An asparagine in a short helix sits amid the surface targeted here, with an arginine beside it and aspartates on either flank. It belongs to a beta-lactamase-inhibitor-like PepSY-like domain-containing protein from Sporocytophaga myxococcoides, and the binder was a nanobody. Every structure and binding outcome below came from computation rather than experiment.

Target sequence: MFLGFACSSNKTTVSSTQVPDEVVASFNRRYPDAKDATWKINNEGLYEVKFEDGAGKNRDVFYRGDGDLVRVDK

Starting nanobody: EVQLVESGGGLVQPGGSLRLSCAASDYPVSSLYMGWYRQAPGKGREFVAAITRSGSIDYADSVKGRFTISRDNSKNTVYLQMNSLRAEDTAVYYCAASLAYGVKALYWGQGTQVTVSS

Residues are numbered sequentially along each chain, not by an antibody scheme. In the starting model, the nanobody's CDR1 lay against the target's helix at A25 and N28, CDR2 met D21 and R29, and CDR3 reached S16 and D36. Framework residues covered the target's loop at P32 and D33. This design was the first running best.

## Variant 1: R53K, L106P

Combining R53K in CDR2 with L106P in CDR3 gave a far poorer predicted binder. R53 had formed a salt bridge with the target's D21 and a hydrogen bond to the backbone of V19, while L106 had rested on the target's N28 and P32. The variant had no reliable pose. Lysine keeps the charge but lacks arginine's broad hydrogen-bonding group, and proline constrains the backbone, so either could have been responsible.

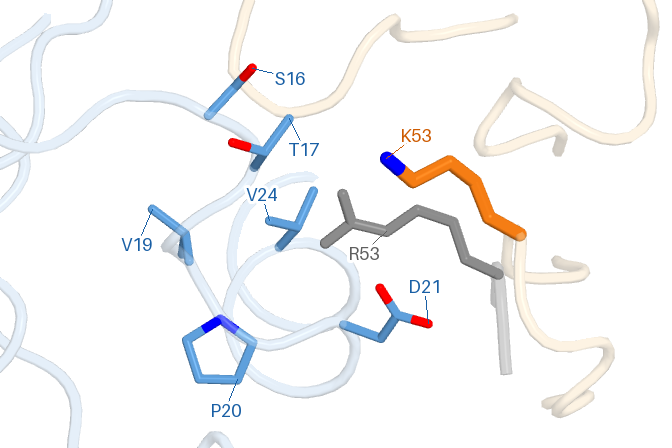
R53K near the target's V19 and D21, with the old side chain gray, the new one orange and target residues blue. The close-ups each come from a single predicted structure, whose polar contacts are dashed; a bond that most other predictions lack is treated as absent in the text.

## Variant 2: I57T, V103L, A105L

I57T in CDR2, with V103L and A105L in CDR3, came out behind in the prediction. I57 had made no steady contact, V103 had paired its backbone with the target's D36, and A105 had touched the target's F27. No dependable pose emerged. Leucine may have been too bulky at 105, but the three effects could not be separated.

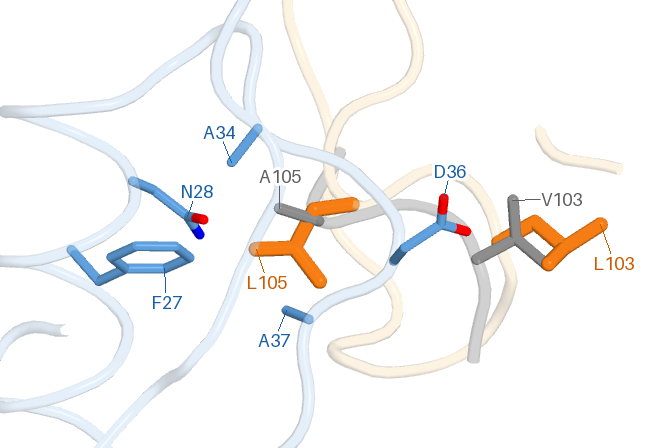
A105L and V103L with the target's F27, N28 and D36.

## Variant 3: Y33K, L99W

The prediction put Y33K in CDR1 plus L99W in CDR3 far behind. Y33 had lain against the target's A25 and N28, whereas L99 only grazed S16. The model could not place this variant with confidence. A charge against the helix face, or a large ring crowding CDR3, might explain the loss.

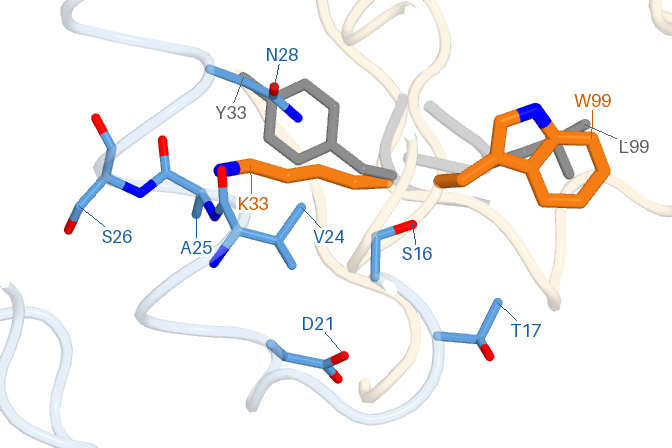
Y33K and L99W laid onto the earlier design's pose, near the target's S16, A25 and N28.

## Variant 4: Y33Q, S98A

Y33Q paired with S98A in CDR3 was a much poorer predicted binder. S98 had only brushed the target's V24 and N28, and the variant's placement was uncertain. Glutamine offers less nonpolar surface than tyrosine, which may have weakened the packing on the helix.

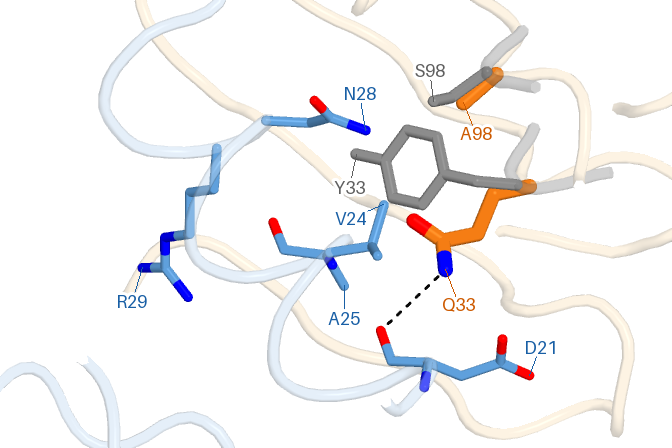
Y33Q and S98A beside the target's V24, A25 and N28.

## Variant 5: D58E, A100N

With D58E in CDR2 and A100N in CDR3, the nanobody fell behind in the prediction. D58 had formed a salt bridge with the target's R29, and the backbone of A100 had hydrogen-bonded to S16. No trustworthy pose was found. Glutamate preserves the charge, so its extra length or the larger side chain at 100 may have fitted badly.

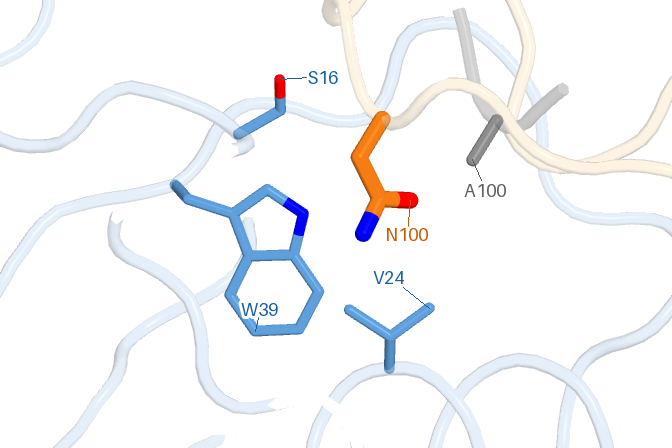
A100N with the target's S16, V24 and W39.

## Variant 6: Y59R, S98A, A100P

Y59R in CDR2, together with S98A and A100P, left predicted binding about level. Positions 59 and 98 stayed in marginal contact with the target. P100 made a backbone hydrogen bond with the target's V19 in place of the bonds to S16, and V103 lost its pairing with D36. Since S98A was tolerated here, Y33Q became the likelier cause of the drop in variant 4. The starting design remained the running best.

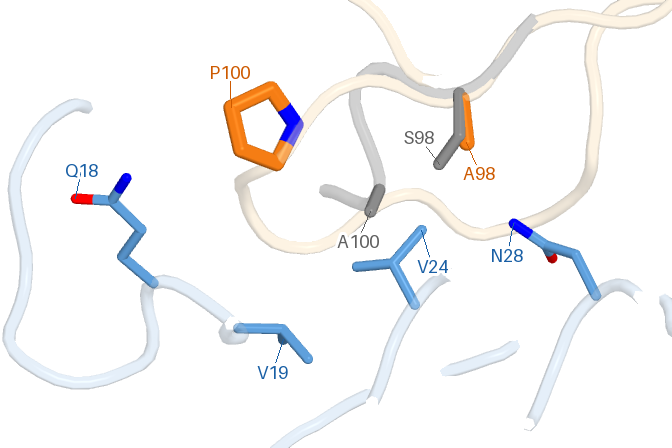
A100P and S98A near the target's V19, V24 and N28, with the old binder laid onto the new pose.

## Variant 7: R53W, L99Y, L106T

A far poorer predicted binder resulted from R53W, L99Y and L106T. Tryptophan could not reproduce the salt bridge to the target's D21, threonine offered less surface to N28 and P32, and tyrosine added bulk at a position that had hardly touched the target. Without a reliable pose, each remained only a possible cause.

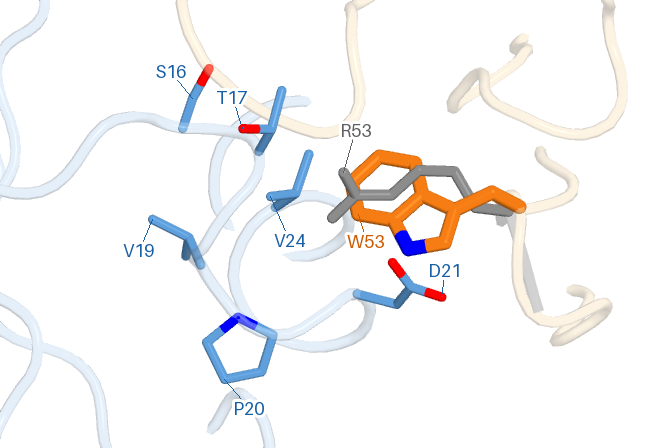
R53W laid onto the earlier design's pose, near the target's V19 and D21.

## Variant 8: D58N, S98N

D58N and S98N came out roughly even in the prediction. N58 kept a hydrogen bond to the target's R29 in place of the salt bridge, and N98 packed against and hydrogen-bonded to the target's N28. The pose shifted, bringing Y101 onto the target's T17 but breaking the bonds from A100 to S16 and from V103 to D36. Gains and losses seemed to cancel, and neither substitution was kept.

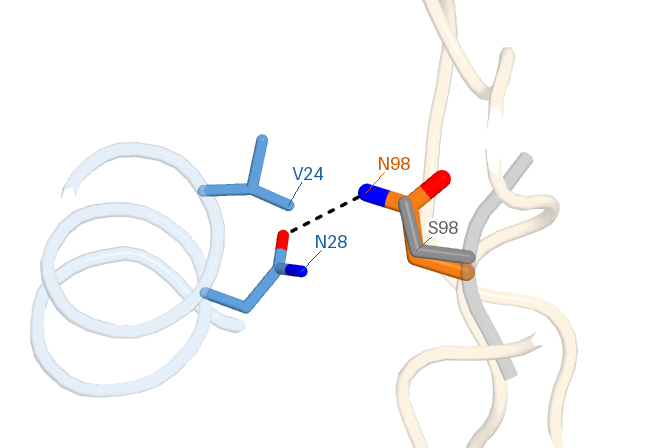
S98N beside the target's V24 and N28.

## Variant 9: Y33F, S56H

Y33F with S56H in CDR2 made a poorer predicted binder. Phenylalanine kept the ring that had lain on the target's A25 and N28, dropping only the hydroxyl, while S56 had made just glancing contact with E22. The pose was uncertain, and the old contacts did not explain the decline.

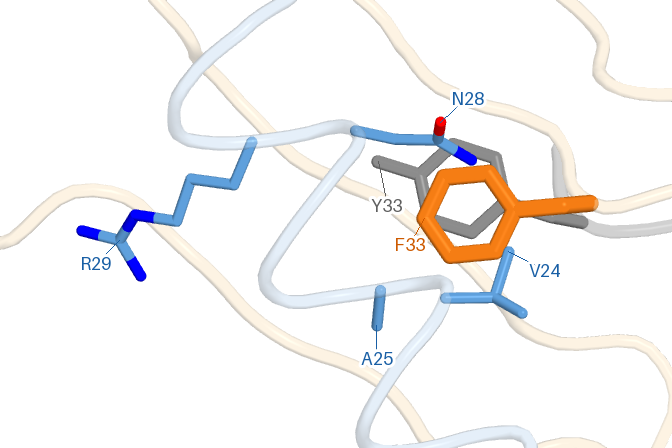
Y33F with the target's V24, A25, N28 and R29.

## Variant 10: T52I, L99R, L106A

T52I in CDR2, along with L99R and L106A, finished well behind in the prediction. T52 had packed against the target's D21, and the variant did not settle into a credible pose. Alanine removed most of the side chain that had covered the target's N28 and P32, though the larger residues at 52 and 99 could also have interfered.

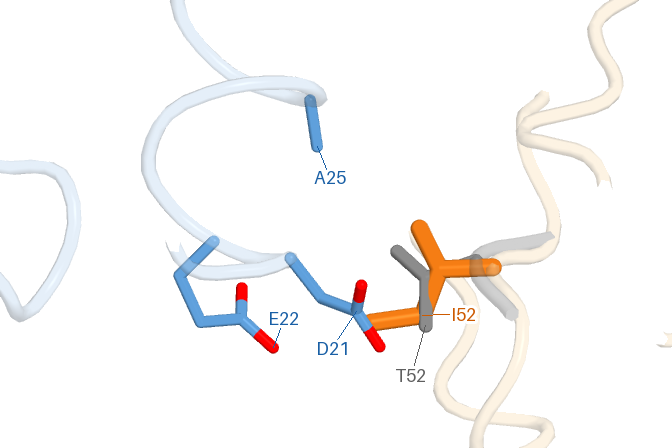
T52I laid onto the earlier design's pose, near the target's D21, E22 and A25.

## Variant 11: Y33N, R53L, L99Y

The trio Y33N, R53L and L99Y was a poorer predicted binder. It put a small polar residue against the target's helix, took away the positive charge facing D21 and again placed a ring at 99. Any of these might have contributed, and no pose was dependable enough to tell.

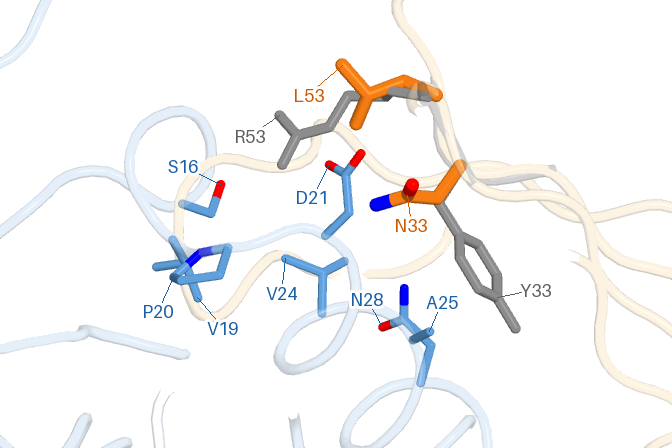
R53L and Y33N laid onto the earlier design's pose, near the target's D21, A25 and N28.

## Variant 12: Y101T, G102N, V103L

Y101T, G102N and V103L, all in CDR3, came out far ahead in the prediction. Previously, the backbone of Y101 had bonded to the target's S16, G102 had skimmed D36 and A37, and V103 had paired with D36. Now T101 and N102 made no steady contact, but L103 nestled against the target's V19, V24 and W39, a hydrophobic patch well suited to leucine.

The nanobody's K104 took over the backbone pairing with D36. S98 gained a hydrogen bond to the target's N28 and the backbone of Y59 gained one to R29, while A100 lost its backbone-to-backbone bond with S16.

V103L had also been part of variant 2, so it was no guarantee of a gain. Perhaps the changes at 101 and 102 let the loop present the leucine, or its earlier companions masked a benefit. All three substitutions were carried forward in the new running best.

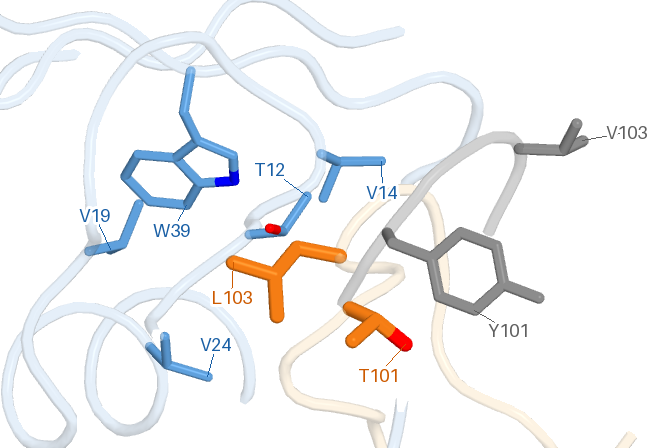
V103L and Y101T near the target's V19, V24 and W39, with the old binder laid onto the new pose.

## Variant 13: L103P, K104Q, L106N

Against that design, the CDR3 substitutions L103P, K104Q and L106N gave a much poorer predicted binder. L103 had covered the hydrophobic patch, K104 had paired with the backbone of the target's D36 and A37, and L106 had rested on N28 and P32. No convincing pose remained. Proline may have distorted the loop, while asparagine made position 106 polar.

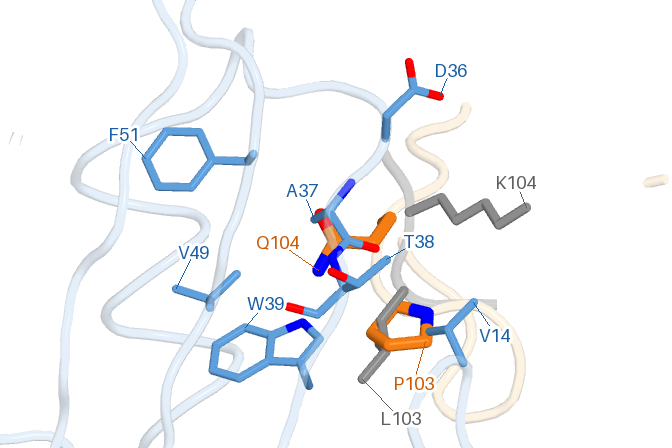
L103P and K104Q laid onto the earlier design's pose, near the target's D36, A37 and W39.

## Variant 14: K104R, L106N

K104R with L106N also landed far behind in the prediction, with no reliable pose. K104 had bonded through its backbone, which arginine could in principle do while keeping the charge. That made the loss of leucine against the target's P32 the more plausible cause, although L106N was never tested alone.

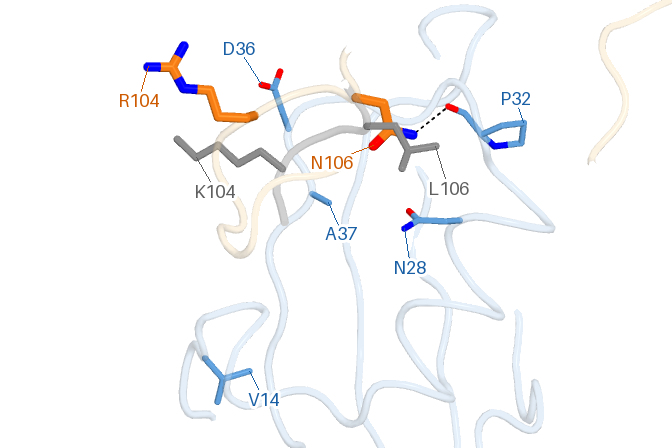
K104R and L106N with the target's N28, P32, D36 and A37.

## Variant 15: T52V, A105R

Predicted binding hardly moved with T52V and A105R. Valine, close to threonine in shape, still packed on the target's D21, and position 105 still only brushed A34 and K35. The backbone of N102 gained a hydrogen bond to the target's S16, while S54 lost one to D21 and Y59 lost its bond to R29. The running best stayed unchanged.

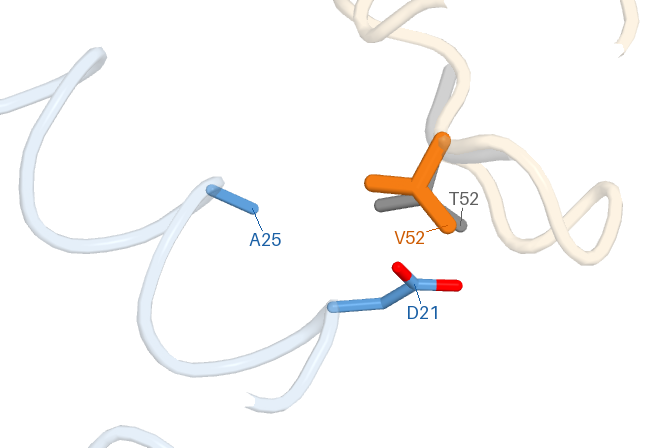
T52V beside the target's D21 and A25.

## Variant 16: Y33L, T52V

Y33L combined with T52V was a better predicted binder. Where tyrosine had lain on the target's A25 and N28, leucine packed on D21 and V24, and V52 stayed against D21. The backbone of R53 gained a hydrogen bond to D21 as S54 lost its bonds there.

Because T52V had made little difference alongside A105R, Y33L probably contributed, though it was not isolated. A branched aliphatic side chain may suit V24 better than the polar or aromatic residues tried earlier, which were judged with the original CDR3. Both substitutions were kept.

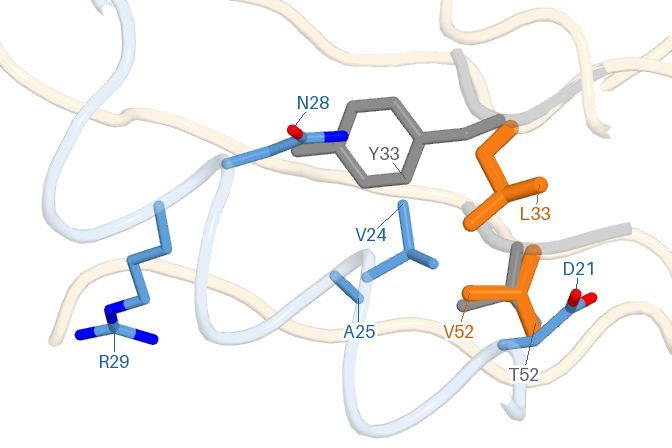
Y33L and T52V with the target's D21, V24, A25 and N28.

## What the target wants

Variant 16 was the best design overall. With Y33L, T52V, Y101T, G102N and V103L, it was a far better predicted binder than the starting nanobody, and its interface was modelled with confidence.

Final nanobody: EVQLVESGGGLVQPGGSLRLSCAASDYPVSSLLMGWYRQAPGKGREFVAAIVRSGSIDYADSVKGRFTISRDNSKNTVYLQMNSLRAEDTAVYYCAASLATNLKALYWGQGTQVTVSS

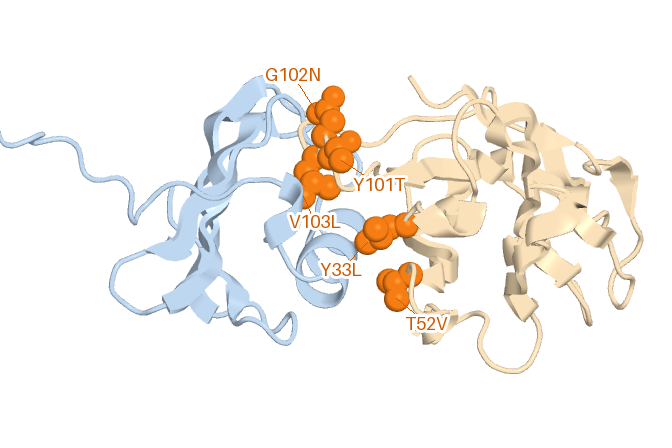
The final complex, with the target pale blue, the binder pale orange and side chains that differ from the start as orange spheres.

The predictions favored leucines at three binder positions: 103 against the target's V19, V24 and W39, 33 against D21 and V24, and 106 against N28 and P32. The leucine at 103 came with T101 and N102, and with the backbone of K104 paired to the target's D36 and A37.

Around these, the favored design set R53 against the target's D21, with valine or threonine packing nearby at 52. It used D58 against R29, where asparagine was also tolerated in one combination, and a small hydrogen-bonding side chain at 98 against N28. The framework was never varied, and it supplied Y37 and W108 on the target's P32, F47 on R29 and a salt bridge from R45 to D33.

The predictions disfavored every variant that replaced R53 or L106, put a polar or charged residue at 33, introduced an aromatic residue or arginine at 99, or placed proline at 103. All of these changes came in combinations, so they are best read as cautions rather than individually proven effects.